# A nanobody against a RelE/StbE toxin, one substitution at a time

A phenylalanine, the only aromatic residue in a lysine-rich patch of helices and strands, marked the site on the target, a RelE/StbE family mRNA interferase toxin from a type II toxin-antitoxin system of Bdellovibrionales. The binder was a 125-residue nanobody. All structures and shifts in binding came from computation, and none from measurement.

Target sequence: MTQIRNTKKCKKRFKKDIERGLFSREDLIVLKLWAKEMEEFGPKYIEDSYEWRDHALERQWQGYRASCFSTSGRIIYKIIDEKTVEICEVERITPDHDYKK

Starting nanobody: QVQLQESGGGLVQPGGSLRLSCAASGFPIEFNTMGWFRQAPGKEREFVAASSQLFGKTNYADSVKGRFTISTDNAKNTVYLQMNSLNSGDTAVYYCAAELLYDRDYSDPENYDYWGQGTQVTVSS

Predicted structure:
């Protein structure tokens, strides 16, 4: 059982990016489908899906993974194991692949 | 562009009923969490009800359970709040809100990205 939680920083940035028009309507729908699949099927299902091109990150992002919601868009998250539940904590949603700074 | 527009507020006697509507444009409501919040003078905005159709979830604040019902009409892209057995504690401006980024915590107003202008509900004898 996996529950999605967004960090305060992620929520704040997402709101700003929405206001700047950086997400298409399709991007937002795909983000919802990702969230639904993550909560219903868990992180292993996401990792095994070709559609998400999910991969582990390295260096300063060690322990995080990225899923792709568009050509340039990334969802950056980590899985926290809290005994009876896994938490998918979303750290960043970037529409332009500019998350390594 | 996303817009939310509430209607249906007004003056009602205690024990009466009102139905609020929230017409959405710029996004389909069936894919998002839609929420109702309210704010009385001098108080913080408080959660009333939320519907997450994609996740099959409907939630209510304890103070309105059994009296209020959130519902949707996807063909009209509209969310409703049916309010029955109203009392003076229900007097407030009611806001419709949309959460475009899914979060497990449906009652936190900071998780909602778009807000309507609000509609006044006044319950007085």
């Amino acid at each position: 059982m996996t529950q999605i939680r967004n960090t305060k920083k992620c929520k704040k940035r997402f709101k700003k990016d929405i206001e700047r028009g950086l997400f298409s309507r399709e991007d937002l729908i795909v983000l919802k489908l990702w969230a639904k699949e993550m909560e219903e099927f868990g992180p292993k299902y996401i990792e095994d899906s070709y559609e998400w091109r999910d991969h582990a990150l390295e260096r300063q992002w060690q322990g995080y993974r990225a899923s792709c919601f568009s050509t340039s868009g990334r969802i950056i998250y980590k899985i926290i194991d809290e005994k009876t539940v896994e938490i998918c904590e979303v750290e960043r949603i970037t529409p332009d692949h500019d998350y390594k700074k | 562009q996303v817009q939310l527009q509430e209607s249906g507020g007004g003056l009602v006697q205690p024990g009466g009923s009102l139905r609020l509507s929230c017409a959405a444009s710029g996004f389909p409501i069936e894919f998002n969490t839609m929420g109702w919040f309210r704010q009385a003078p001098g108080k913080e905005r408080e959660f009333v009800a939320a519907s997450s159709q994609l996740f099959g979830k409907t939630n209510y604040a304890d103070s309105v359970k059994g009296r209020f019902t959130i519902s949707t009409d996807n063909a009209k892209n509209t969310v409703y709040l049916q309010m029955n057995s109203l009392n003076s504690g229900d007097t407030a401006v009611y806001y419709c809100a949309a959460e475009l980024l899914y979060d497990r915590d449906y009652s936190d107003p900071e998780n909602y990205d778009y807000w309507g202008q609000g509609t006044q509900v006044t319950v007085s004898s």

Residues were numbered sequentially along each chain, not by antibody convention. Each variant was made from, and compared with, the best design so far, the incumbent.

## Histidine in place of Asp103

The nanobody's Asp103, in CDR3, hydrogen-bonded to the backbone and side chain of target Asn6. With histidine there, predicted binding was essentially unchanged, and the incumbent stayed. His103 made no lasting contact, but gains elsewhere, including a hydrogen bond from binder Tyr114 to target Glu19, may have compensated.

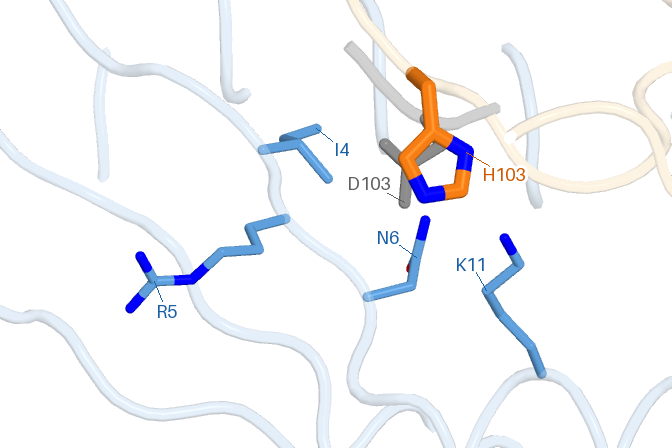
Histidine (orange) in place of Asp103 (gray), with target Ile4, Arg5, Asn6 and Lys11 in blue. Each close-up shows one of several predicted models, with close polar atoms joined by dashes; the text goes by what most predictions agree on, which may be fewer bonds.

## Serine in place of Asp103

The same aspartate, with its bonds to target Asn6, was shortened to serine. Predicted binding held level, and the substitution was not kept. Ser103 found no steady partner, while binder Leu100, Glu110 and Tyr114 picked up contacts, suggesting that the starting interface could adjust to losing the aspartate.

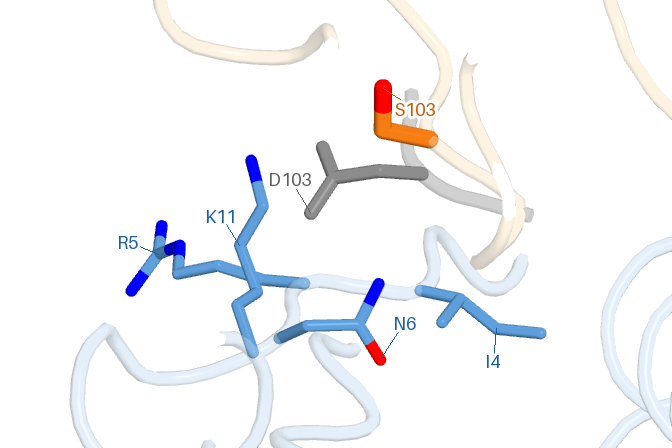
Serine in place of Asp103, beside target Ile4, Arg5, Asn6 and Lys11.

## Arginine in place of Tyr102

Tyr102 in CDR3 lay against target Ile4, Ala35 and Glu39, hydrogen-bonding to Glu39 and, through its backbone, to Asn6. Arginine weakened predicted binding, so tyrosine remained. The variant could not be placed reliably on the target. Arginine could in principle have paired with the glutamate, but probably could not replace the ring's packing.

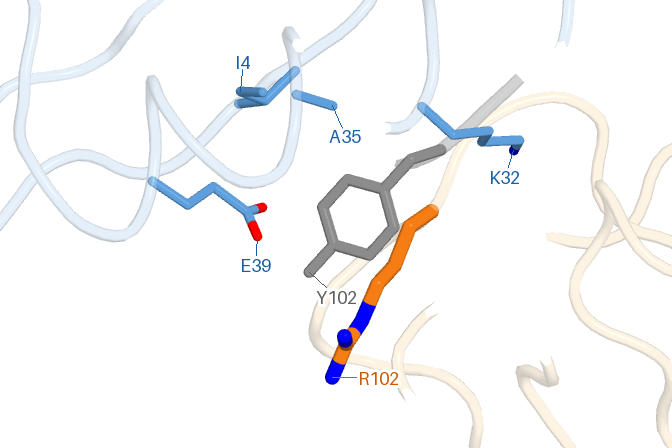
Arginine in place of Tyr102, with target Ile4, Lys32, Ala35 and Glu39.

## Valine in place of Tyr112

Further along CDR3, Tyr112 had no persistent contact with the target. Valine made no appreciable difference to predicted binding and was not adopted. It too lacked a target partner, which probably explained the tolerance, although a few contacts shifted elsewhere.

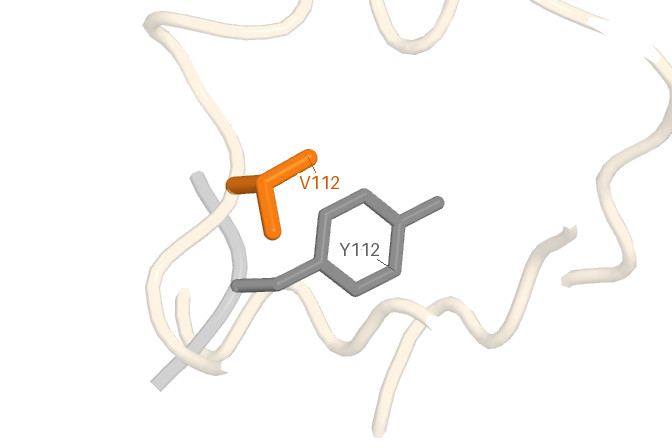
Valine in place of Tyr112, with no target residue near enough to draw.

## Threonine in place of Leu101

Leu101 in CDR3 nestled against the target's phenylalanine, Phe14, along with Asn6 and Ile93. Predicted binding was weaker with threonine, and the incumbent stood. No dependable model of the complex emerged, but a shorter, partly polar side chain would plausibly cover this greasy surface less well.

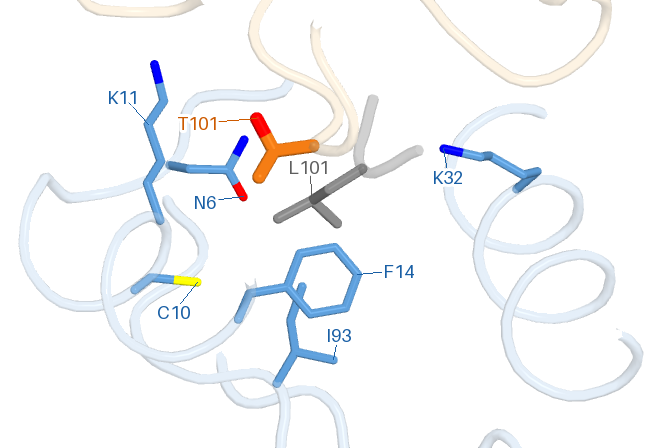
Threonine in place of Leu101, near target Asn6, Phe14 and Ile93.

## Aspartate in place of Leu101

Aspartate put a negative charge where leucine had touched target Asn6, Phe14 and Ile93. This variant was predicted to bind far more weakly and was dropped. Its position on the target was uncertain; the likely penalty was stripping water from a carboxylate beside nonpolar residues.

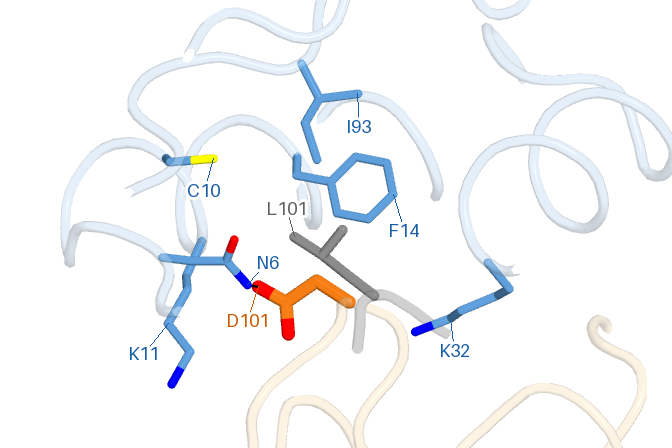
Aspartate in place of Leu101, near target Asn6, Lys11, Phe14 and Ile93.

## Glutamine in place of Leu101

Glutamine brought a longer, neutral, polar side chain to leucine's place beside target Phe14 and Ile93. Weaker predicted binding followed, and leucine stayed. The new contacts could not be assigned with confidence, but the result suggested that even uncharged polarity was unwelcome.

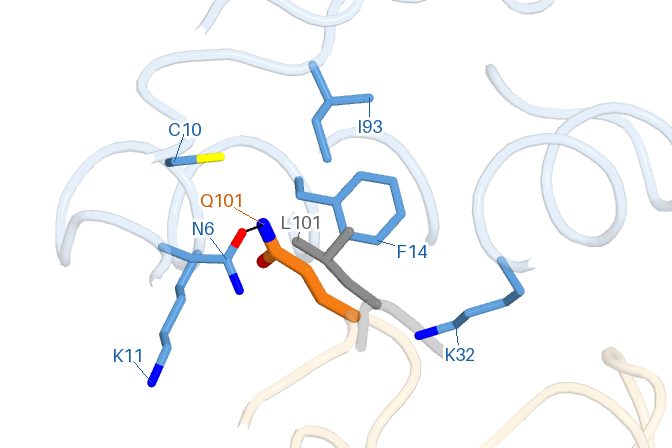
Glutamine in place of Leu101, with target Asn6, Phe14 and Ile93.

## Asparagine in place of Leu101

Asparagine roughly kept the branched shape that leucine had presented to target Phe14 and Ile93, but ended in an amide. Predicted binding was much weaker, leaving the incumbent in place. Again there was no trustworthy pose. Since asparagine and aspartate both fared so poorly, lost hydrophobicity seemed a better explanation than charge alone.

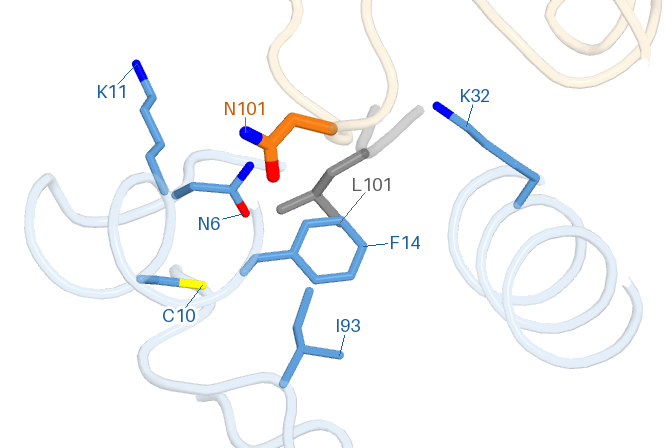
Asparagine in place of Leu101, beside target Asn6, Phe14 and Ile93.

## Phenylalanine in place of Leu54

In CDR2, Leu54 rested on target Lys32 and Lys36, with a hydrogen bond from its backbone to Lys36. Phenylalanine made predicted binding far stronger, and this variant became the incumbent.

Phe54 kept those contacts and also reached target Leu33. The broader ring probably covered more of the nonpolar surface formed by that leucine and the lysines' hydrocarbon stems. Elsewhere, binder Glu110 gained a salt bridge to target Lys8 and binder Tyr114 a hydrogen bond to target Glu19, while binder Tyr102 lost touch with target Ala35.

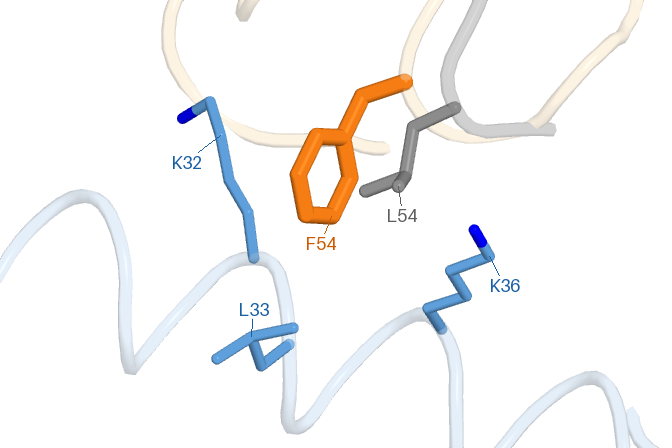
Phenylalanine in place of Leu54, with target Lys32, Leu33 and Lys36.

## Threonine in place of Asp103

In the new incumbent, Asp103 formed a salt bridge with target Lys11 besides its hydrogen bonds to Asn6. With threonine, predicted binding was far weaker, so aspartate was retained.

Thr103 held no steady contact, and losses spread to other loops, including the salt bridge from binder Lys57 to target Glu39. The aspartate may have mattered more in this background, or threonine's branching near the backbone may have disturbed the loop. The earlier histidine and serine variants, made on the starting design, could not separate these explanations.

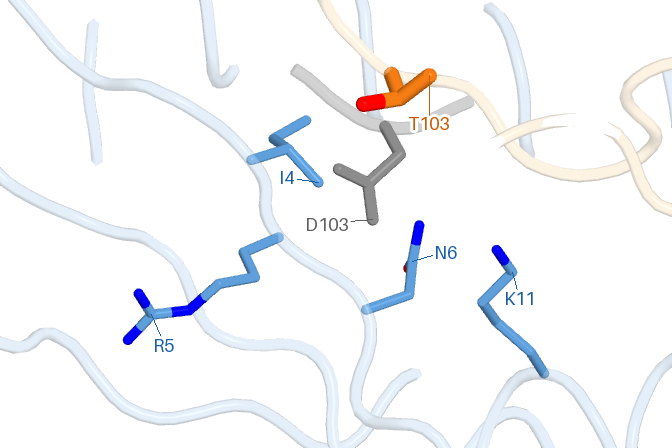
Threonine in place of Asp103, near target Ile4, Arg5, Asn6 and Lys11.

## Tyrosine in place of Leu101

Binder Leu101, still against target Asn6, Phe14 and Ile93, was enlarged to tyrosine. Binding was predicted to be weaker, and the variant was set aside. Tyr101 kept those partners and added target Leu31, Ala35 and Ile75, but binder Leu100 came away from target Phe14 and Lys15. The ring may have reached further at its neighbour's expense.

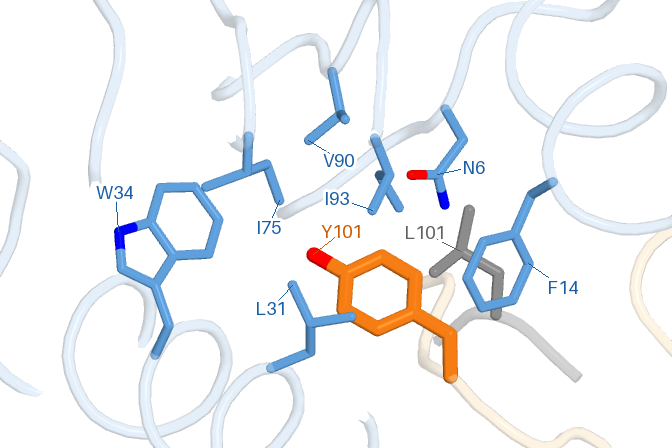
Tyrosine in place of Leu101, among target Asn6, Phe14, Leu31, Trp34, Ile75, Val90 and Ile93.

## Leucine in place of Phe31

The nanobody's Phe31, in CDR1, leaned on target Lys32. Leucine strengthened predicted binding and was carried forward with Phe54. The new side chain lay against target Ile29 instead, plausibly a better match for a compact aliphatic group. The gain came despite the loss of a backbone hydrogen bond from binder Phe54 to target Lys36.

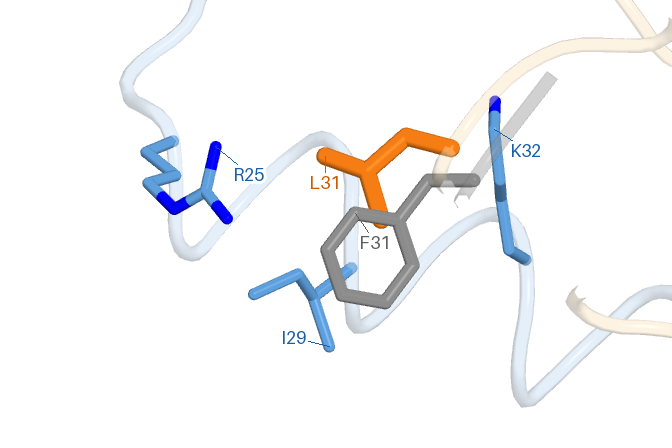
Leucine in place of Phe31, with target Arg25, Ile29 and Lys32.

## Serine in place of Asp103, alongside Leu31 and Phe54

Binder Asp103 now touched target Arg5 and still hydrogen-bonded to Asn6. Serine gave weaker predicted binding this time and was rejected. Ser103 only grazed target Ile4 and Asn6, and binder Asn111 lost its packing against target Lys11. No compensating contacts appeared, perhaps explaining why a once-neutral substitution now carried a cost.

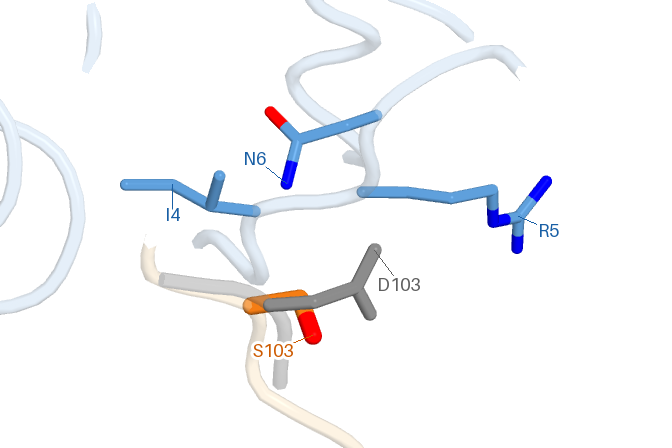
Serine in place of Asp103, beside target Ile4, Arg5 and Asn6.

## Alanine in place of Pro28

Pro28 in CDR1 just brushed target Arg25. Predicted binding was about the same with alanine, and the incumbent kept its proline. Ala28 made the same glancing contact, so the proline ring apparently contributed little.

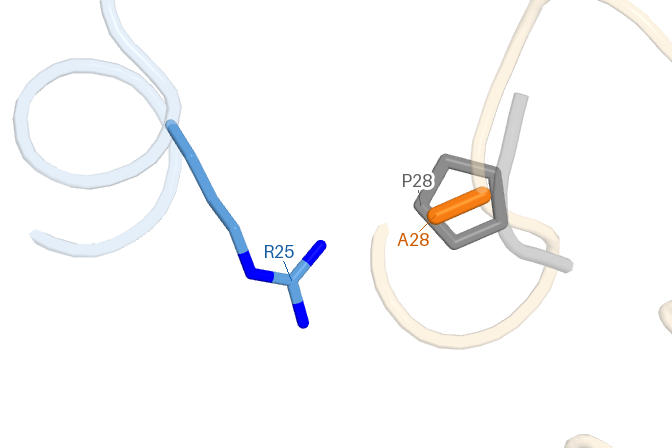
Alanine in place of Pro28, with target Arg25.

## Tyrosine in place of Phe55

Phe55 in CDR2 sat against target Lys32, Ala35 and Lys36, and tyrosine added only a hydroxyl. The prediction was for weaker binding, so phenylalanine stayed. Tyr55 touched the same residues, leaving the loss unexplained by contacts, though a partly buried hydroxyl without a partner was one possibility.

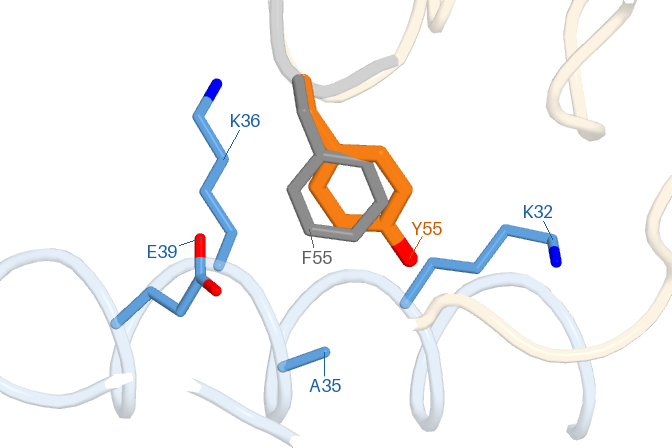
Tyrosine in place of Phe55, near target Lys32, Ala35, Lys36 and Glu39.

## Serine in place of Arg104

Arg104 in CDR3 lay against target Gln3 and shared a backbone-to-backbone hydrogen bond with Ile4. Predicted binding was stronger with serine, making this variant the incumbent.

Ser104 preserved both contacts, settled against target Ile4, and added hydrogen bonds to the Ile4 backbone and to target Glu39. Its small hydroxyl probably fitted close to the strand, where arginine's long side chain could not bond. Binder Tyr102 regained target Ala35, although binder Asp103 gave up a hydrogen bond to target Asn6.

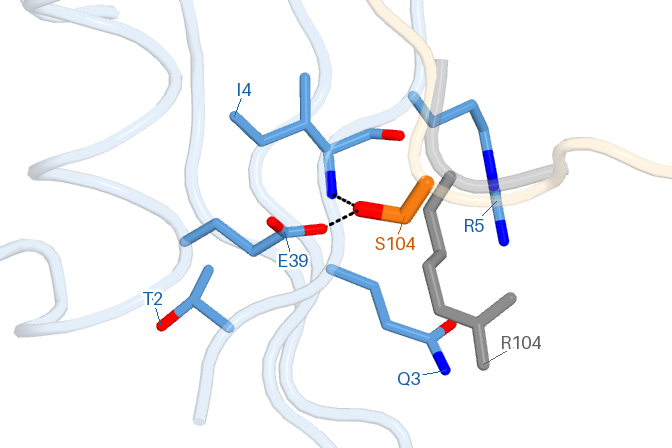
Serine in place of Arg104, with target Thr2, Gln3, Ile4, Arg5 and Glu39.

## Leu31, Phe54 and Ser104 together

The best design carried leucine in place of Phe31, phenylalanine in place of Leu54 and serine in place of Arg104. Its predicted binding was far stronger than that of the starting nanobody, and its interface was modelled with confidence.

Final nanobody: QVQLQESGGGLVQPGGSLRLSCAASGFPIELNTMGWFRQAPGKEREFVAASSQFFGKTNYADSVKGRFTISTDNAKNTVYLQMNSLNSGDTAVYYCAAELLYDSDYSDPENYDYWGQGTQVTVSS

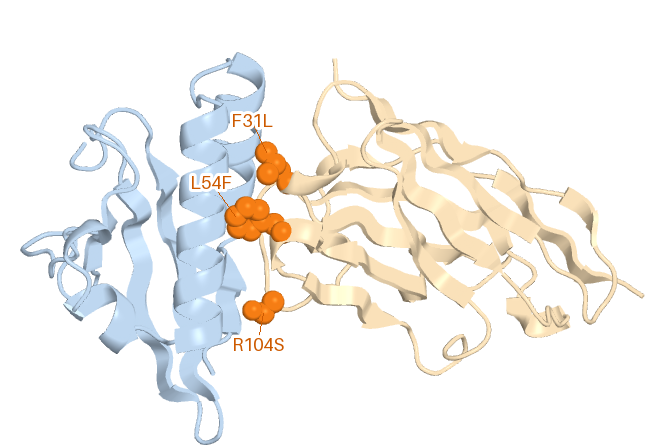
The final complex, with the target pale blue, the binder pale orange and the substituted side chains as orange spheres.

## What the predictions favored

In CDR3, the predictions favored a medium-sized hydrophobic side chain, leucine, at position 101 against target Phe14 and Ile93. Tyrosine at 102 and serine at 104 tied the loop to the target's Ile4 strand and to Glu39. Along the target helix from Ile29 to Lys36, they favored nonpolar side chains on the binder: leucine at 31 and phenylalanines at 54 and 55. Salt bridges from binder Glu30 to target Arg25 and from binder Lys57 to target Glu39 accompanied these contacts but were never tested directly.

The substitutions to avoid, on these predictions, were polar residues or a bulky tyrosine at binder position 101, arginine at 102 and tyrosine at 55. Aspartate was the safest choice at 103, where replacements were tolerated only in the starting design, whereas positions 28 and 112 each accepted the smaller residue tried.